Scientist: The target is a type II toxin-antitoxin system PemK/MazF family toxin from Planctomycetota: MPSTTTCKTGDVVLVRFPFTDLTTHKRRPVLVVSPNEFSARHGDIVIVPLTSRAQGREFQLDKWREAGLINPTWLKALIATVAESLVEKRLGSLHPKDEGKVASVLGTLIEAKFIG

The starting binder is a nanobody, numbered sequentially along the chain: QVQLVESGGGLVQPGGSLRLSCAASGSISSIDGIGWYRQAPGKQRELVAHISSSGRTYYADSVKGRFTISRDNAKNTVYLQMNSLKPEDTAVYYCNELFEVDDDDETRWVSSEDSWGQGTQVTVSS

Here is the predicted structure of the unmutated complex.
């Protein structure tokens, strides 16, 4: 029987994705920002990557330890859709205190007139 | 599905020693790393030391020179040898699986919040 990793909105998960070299598979922590219905319908998730490289202050998580991270961590100003099957492990969940940070990142990426 | 169980805690005098064990239900050679953490009352859980599958180690500044992390693949166990213990080392100690990740061309470690065990209490009486 096949098994699947199920992701929920707000989960911090580890994905395997080749970022720089097609011969290596690198893993990266990412935040799931898509609705649960999206993944149920499409088998995909929409993610914002997490990084230890400093970004803007408004992108820095206050509660990164609670999400499974061991270094100060920022949301990266990038959005992507990836197959849910690429999720290797759930690390934790975004703390509610940091939800405004996610809104800030998304607001820098998506022009308001394209949001219905 | 590797599960980790901590043991070896106890009551010890300042200056004393303890060895903690992190026993795995499966092979530790197939996982990226194992870390020891501690949490004192009212404090956040903090990483104390970790060891990779290749044997590379890390120590927090507060324990460097006093604690030694090691692994025994045949016994599927990671040890934390704690020497020169201080009252400040009093905490519940936990081990957890660590995953190696790449973050903008730099290697980092992460853990899962879903896999914390019960821990083992270390008390250093003053």
């Amino acid at each position: 029987m096949p098994s699947t990793t199920t992701c929920k909105t707000g989960d911090v998960v580890l994905v395997r994705f080749p970022f720089t070299d097609l011969t290596t598979h690198k893993r990266r922590p990412v935040l799931v920002v898509s609705p649960n219905e999206f993944s149920a319908r499409h088998g995909d998730i929409v993610i914002v990557p997490l990084t230890s490289r400093a970004q803007g202050r408004e992108f820095q998580l206050d509660k990164w330890r609670e999400a499974g991270l061991i270094n100060p961590t920022w949301l990266k100003a990038l959005i992507a859709t990836v197959a849910e099957s690429l999720v290797e492990k759930r690390l934790g969940s975004l703390h509610p205190k940091d939800e405004g940070k996610v809104a800030s990142v998304l607001g820098t990426l998506i022009e308001a007139k394209f949001i219905g | 599905q590797v599960q980790l169980v901590e043991s070896g805690g106890g009551l010890v005098q300042p200056g004393g020693s303890l060895r903690l064990s992190c026993a795995a239900s499966g092979s530790i050679s197939s996982i990226d790393g194992i870390g020891w953490y501690r949490q004192a009352p009212g404090k956040q859980r903090e990483l104390v030391a970790h060891i990779s599958s290749s044997g590379r180690t890390y120590y927090a500044d507060s324990v460097k020179g006093r604690f030694t992390i090691s692994r025994d693949n045949a016994k599927n166990t990671v040890y934390l040898q704690m020497n020169s213990l201080k009252p400040e080392d009093t905490a519940v100690y936990y081990c957890n699986e660590l995953f190696e990740v790449d973050d903008d061309d730099e290697t980092r470690w992460v853990s899962s919040e879903d896999s914390w065990g019960q821990g083992t209490q270390v008390t250093v009486s003053s």

Colleague: All structures and binding outcomes here are computed predictions, not laboratory measurements.

Scientist: If the binder gets p.Trp109Phe + p.Asp114Tyr, what outcome do you anticipate?

Colleague: A predicted improvement, so this becomes the parent sequence. Binder Asp114 forms a salt bridge with target Arg90. Tyrosine gives that up, but lies against target Arg90, Leu91 and Gly92 and hydrogen-bonds to the Gly92 backbone. Either ring at binder position 109 only grazes the target around Ile70. This trial cannot separate the two changes.

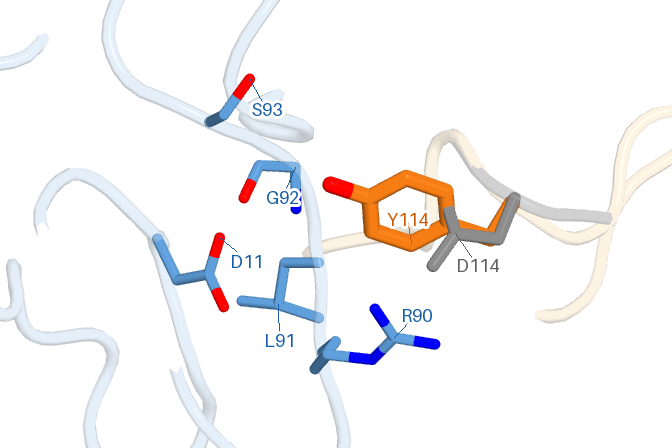
Binder p.Asp114Tyr, with the old side chain gray, the new one orange, and target residues including Arg90, Leu91 and Gly92 blue. Here and below, any dashes link polar atoms that lie close in one sampled model; the text goes by what most predictions agree on, which may be fewer bonds.

Scientist: If the binder carries p.Tyr114Trp, does binding get stronger?

Colleague: No, it is predicted to weaken. Tryptophan covers the same target stretch, Arg90 to Gly92, but lacks the hydrogen bond to the Gly92 backbone. Tyrosine's hydroxyl or smaller ring may suit this surface better.

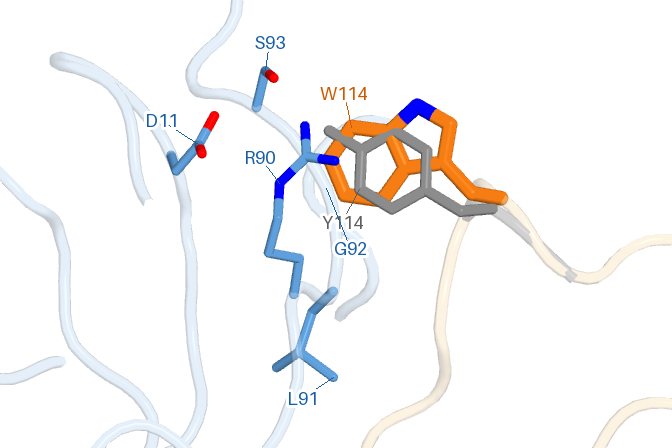
Binder p.Tyr114Trp beside target Arg90, Leu91 and Gly92.

Scientist: Can you tell me whether binding gets worse or better with p.Phe99Met + p.Asp103Gly?

Colleague: Worse, the prediction says. Methionine keeps phenylalanine's contacts with target Leu14 and Lys89. Glycine, having no side chain, loses the aspartate's hydrogen bonds to target Thr51 and Ser52, and binder Val110 leaves target Leu69. The missing hydrogen bonds are a plausible cause, though neither change is tested alone.

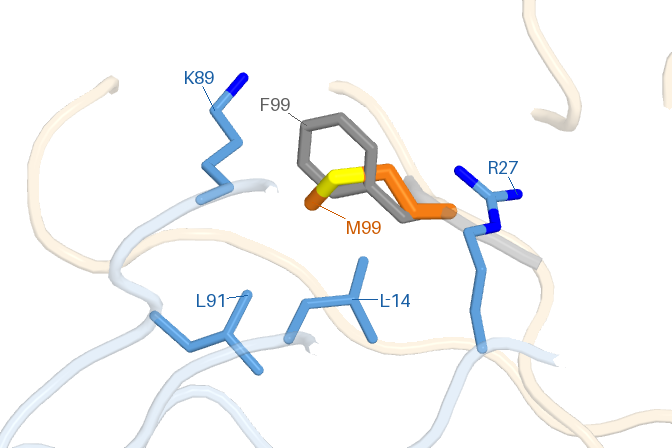
Binder p.Phe99Met beside target Leu14 and Lys89.

Scientist: So if I introduce p.Glu113Ile, does binding go down?

Colleague: No, predicted binding goes up, and the change joins the parent sequence. Both residues pair backbone to backbone with target Leu91 and touch target Glu66 and Gly92, although isoleucine drops the contact with target Gly68. Removing a negative charge next to the target's Glu66 probably relieves repulsion.

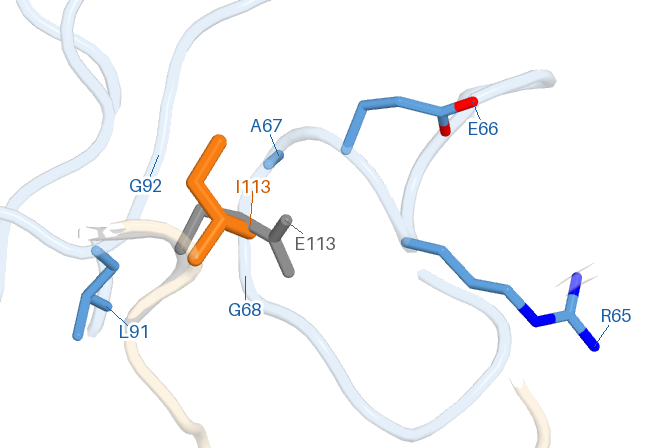
Binder p.Glu113Ile beside target Glu66, Gly68, Leu91 and Gly92.

Scientist: Assess whether p.Val101Ile + p.Ser111Gln is likely to gain or lose affinity.

Colleague: It is expected to lose affinity. Isoleucine rests on target Arg27 and Pro29 just as valine does. Binder Ser111 holds the target's Gly68 backbone through both its own backbone and its hydroxyl, whereas glutamine loses those bonds and leans on target Ile70. Binder Val110 also comes off target Pro29. The contacts make glutamine the likelier cause, without proving it.

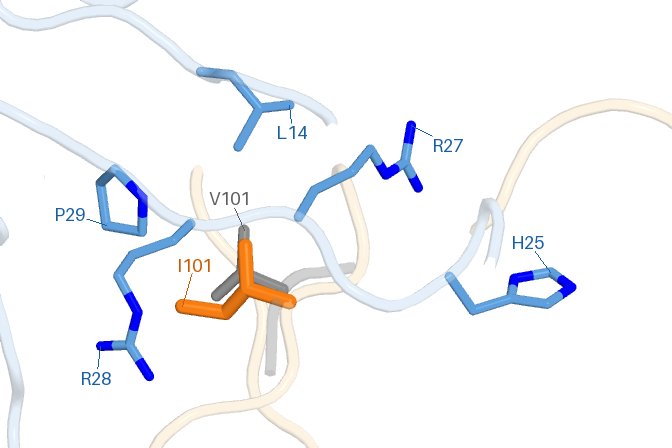
Binder p.Val101Ile beside target Arg27 and Pro29.

Scientist: What do you anticipate from p.Asp103Asn + p.Ile113Met?

Colleague: A decline in modelled binding. Asparagine keeps a hydrogen bond to target Ser52, but loses the bond to its backbone and the close fit against target Thr51 and Ser52. Methionine adds contacts with target Ala67 and Gly68. Elsewhere, binder Gln44 moves its hydrogen bond from target Arg65 to Glu66, binder Val110 leaves target Pro29, and the binder's Ser111 hydroxyl releases target Gly68. Either change could be responsible.

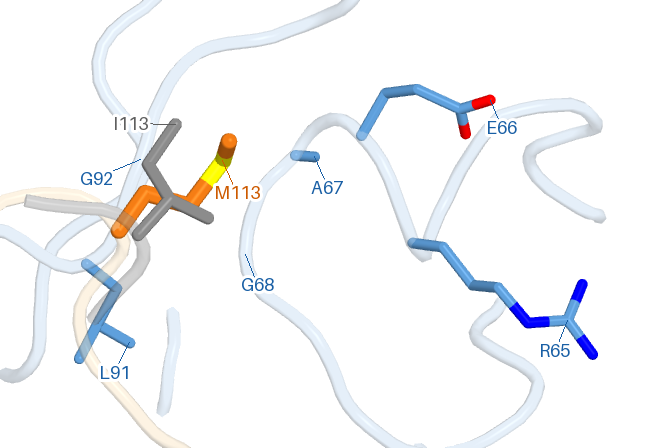
Binder p.Ile113Met beside target Glu66, Ala67, Gly68 and Gly92.

Scientist: With p.Asp103Leu + p.Tyr114Trp, does binding get stronger?

Colleague: No, it is predicted to weaken greatly. Leucine touches more of the target, adding Pro29 and Leu50, but its side chain cannot hydrogen-bond. Binder Arg108 also loses its hold on target Ser52, and new contacts, such as binder Tyr37 against target Ile70, do not compensate. Tryptophan keeps tyrosine's packing, but is unfavorable alone in an earlier parent sequence. I infer that a greasy residue at this polar spot adds to that cost.

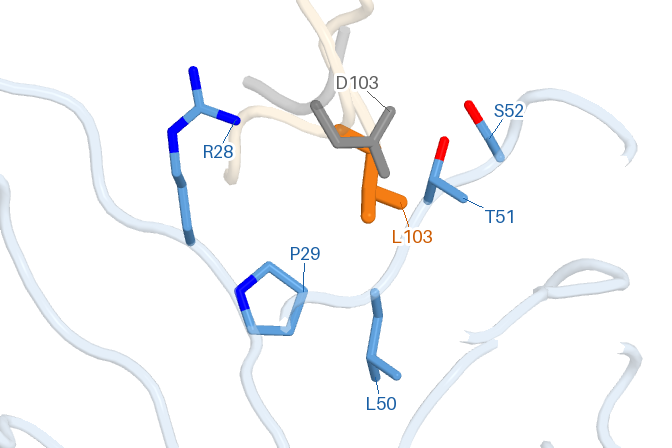
Binder p.Asp103Leu beside target Pro29, Leu50, Thr51 and Ser52.

Scientist: Is binding worse or better with p.Ser111Gln alone?

Colleague: Much worse, by the prediction. Glutamine touches target Gly68 and Ile70, but serine's hydrogen bonds to the Gly68 backbone are gone. So are binder Gln44's bond to target Arg65 and binder Val110's contact with target Pro29. Small serine seems to let the backbones meet closely. The contacts do not explain why the decline is milder alongside p.Val101Ile.

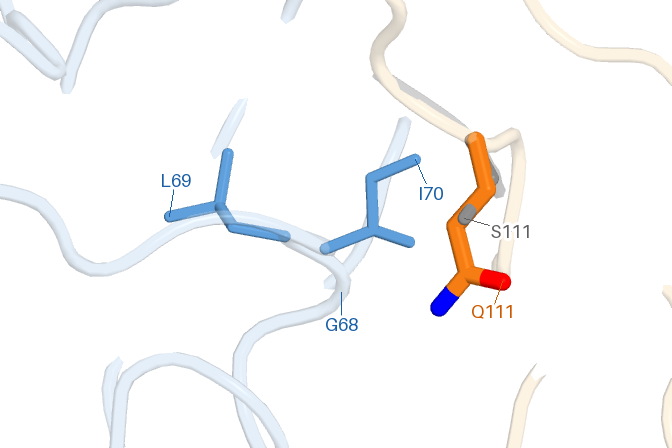
Binder p.Ser111Gln beside target Gly68, Leu69 and Ile70.

Scientist: So if I introduce p.Phe109Trp, does binding go down?

Colleague: Yes, computed binding drops. This reversal isolates position 109 and suggests that phenylalanine contributes to the first trial's gain. Both rings merely brush target Ile70, and binder Arg108 stops resting against target Ser52, so the contacts explain little. The bulkier ring may alter how the binder's CDR3 loop sits.

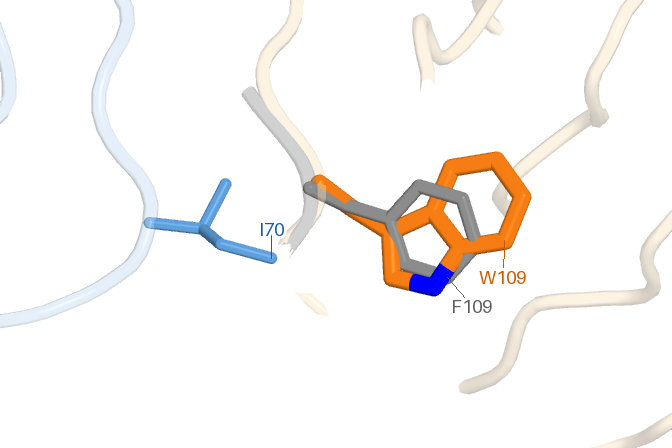
Binder p.Phe109Trp near target Ile70.

Scientist: Assess whether p.Glu100Arg is likely to gain or lose affinity.

Colleague: Likely neither; predicted affinity holds, and the parent sequence keeps glutamate. This position hydrogen-bonds to target Arg27 through its backbone, which arginine does equally well. That is probably why even a charge reversal is tolerated.

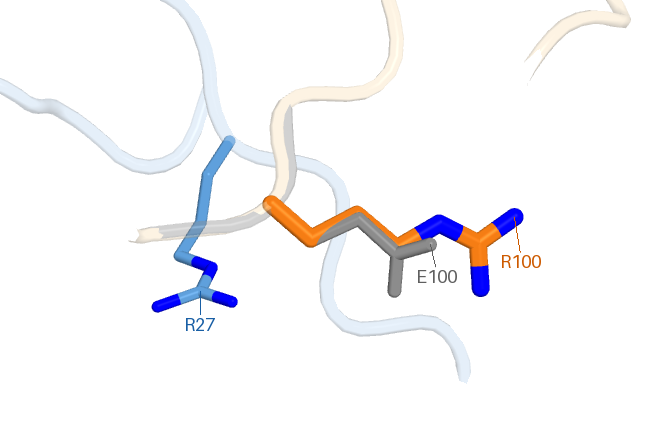
Binder p.Glu100Arg beside target Arg27.

Scientist: What outcome do you anticipate for p.Asp102Glu?

Colleague: Essentially no predicted difference, so aspartate stays. Either acid lies against target Lys26, forms a salt bridge with it, and pairs with the backbone of target Arg27. The flexible lysine can presumably accommodate glutamate's extra length.

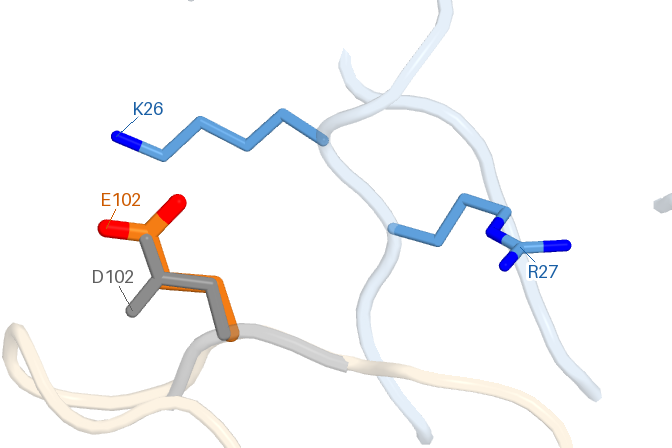
Binder p.Asp102Glu beside target Lys26 and Arg27.

Scientist: If the binder carries p.Phe99Tyr + p.Asp105Gly, does binding get stronger?

Colleague: Yes, it is predicted to strengthen, and both changes enter the parent sequence. Tyrosine keeps the ring against target Leu14 and Lys89 and adds a hydrogen bond to that lysine. Binder Asp105 hardly reaches target Arg53, and glycine makes no lasting contact, but neighboring binder Glu106 now forms a salt bridge with that arginine. The salt bridge to target Arg28 passes from binder Asp104 to Asp102, while binder Asp103 and Asp104 lose some hydrogen bonding to target Ser52 and Thr51. The gain could come from the hydroxyl, a more flexible loop, or both.

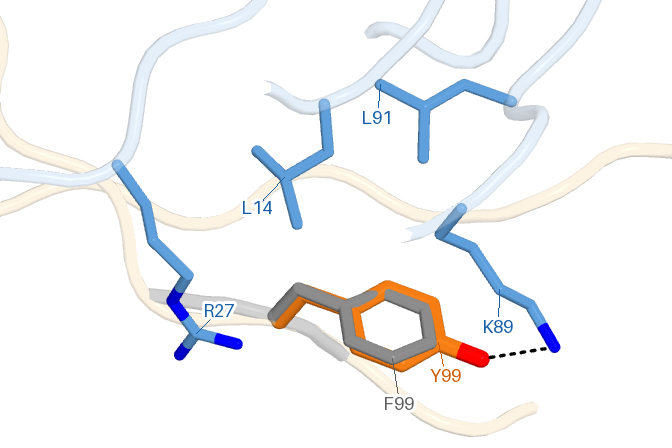
Binder p.Phe99Tyr beside target Leu14 and Lys89.

Scientist: Does binding get worse or better with p.Phe109Lys?

Colleague: Far worse, according to the prediction. Lysine, like phenylalanine, only skims target Ile70, so direct contact does not explain it. Nearby, binder Val110 shifts from target Pro29 to Leu14, and the binder's Ser111 hydroxyl loses target Gly68, although binder Asp103 regains a bond to target Ser52. Phenylalanine may support the loop's shape in a way that neither charged lysine nor bulky tryptophan can.

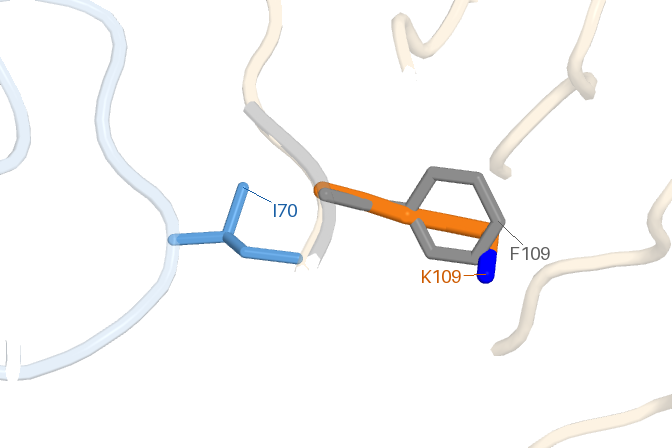
Binder p.Phe109Lys near target Ile70.

Scientist: So if I introduce p.Glu100Arg + p.Tyr114Asp, does binding go down?

Colleague: Yes, modelled binding drops. Arginine keeps the backbone bond to target Arg27. Aspartate restores the salt bridge with target Arg90 but gives up the ring's packing along target Arg90 to Gly92, and binder Ile113 loses touch with target Glu66. Covering that stretch appears to be worth more than a charge pair.

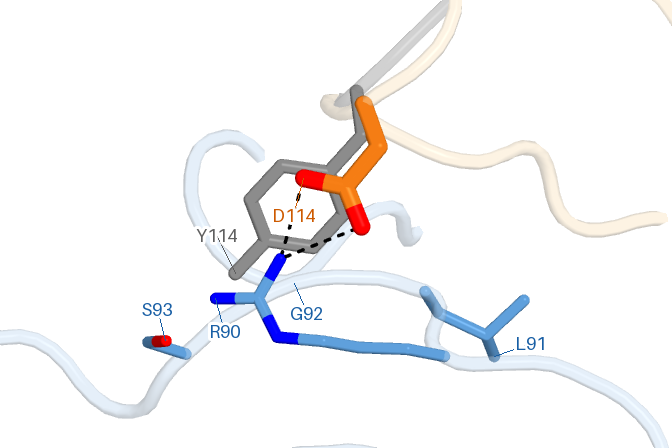
Binder p.Tyr114Asp beside target Arg90, Leu91 and Gly92.

Scientist: Assess whether p.Glu100Arg alone gains or loses affinity in the current parent sequence.

Colleague: Neither; affinity is expected to hold, and the change is not kept. The backbone bond to target Arg27 persists, while target Arg28 pairs with binder Asp103 and Asp104 instead of Asp102. This points to p.Tyr114Asp as the cause of the previous decline.

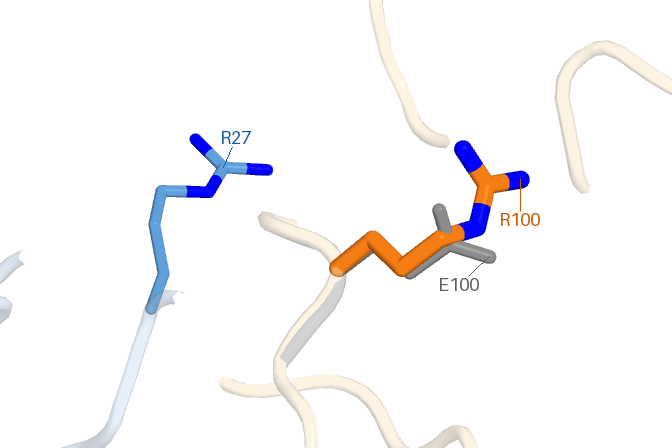
Binder p.Glu100Arg next to target Arg27.

Scientist: What do you anticipate from p.Glu100Arg + p.Val101Ile?

Colleague: Essentially the same predicted binding, so the parent sequence stands. Arginine again keeps its backbone bond, and target Arg28 makes the same switch of partners. Isoleucine touches that residue as well as target Arg27 and Pro29, while binder Val110 loses its contact with the proline. The extra bulk seems to trade one contact for another.

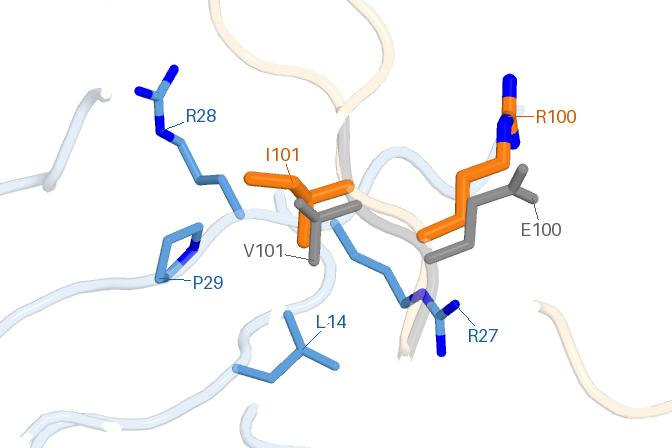
Binder p.Glu100Arg + p.Val101Ile beside target Arg27, Arg28 and Pro29.

Scientist: Which design is best overall?

Colleague: The one carrying p.Phe99Tyr + p.Asp105Gly + p.Trp109Phe + p.Glu113Ile + p.Asp114Tyr. It is predicted to bind far better than the starting nanobody, with moderate confidence in the modelled interface. Its sequence is: QVQLVESGGGLVQPGGSLRLSCAASGSISSIDGIGWYRQAPGKQRELVAHISSSGRTYYADSVKGRFTISRDNAKNTVYLQMNSLKPEDTAVYYCNELYEVDDDGETRFVSSIYSWGQGTQVTVSS

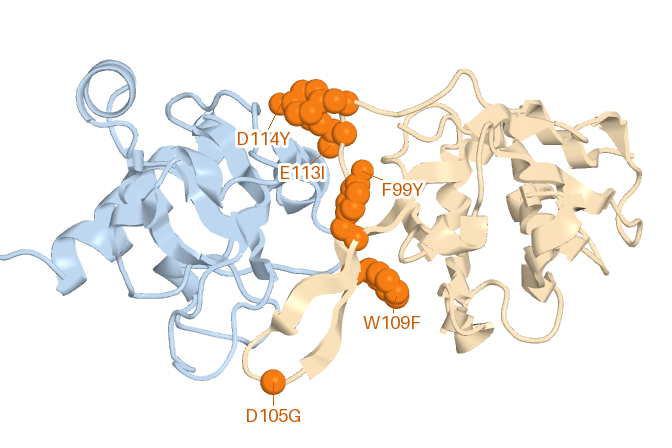
The final complex, with the target pale blue, the binder pale orange, and side chains that differ from the start as orange spheres.

Scientist: What does this target want from a binder?

Colleague: The predictions favor an interface carried mainly by CDR3. Its acidic residues, Asp102, Asp104 and Glu106, meet target Lys26, Arg28, Lys76 and Arg53, while binder Asp103 hydrogen-bonds to target Thr51 and Ser52. Binder Val101 and Val110 provide nonpolar contact around target Pro29.

Further along the binder, they favor phenylalanine at 109, a small serine at 111 against target Gly68, uncharged isoleucine at 113 beside target Glu66, and tyrosine at 114 across target Arg90 to Gly92. Binder Tyr99 and Gly105 are favored as a pair. There is room in the binder for arginine at 100, isoleucine at 101 alongside it, or glutamate at 102.

They argue against lysine or tryptophan at binder position 109, glutamine at 111, and tryptophan or aspartate at 114. Replacing binder Asp103 also looks risky, although every trial there includes a second change.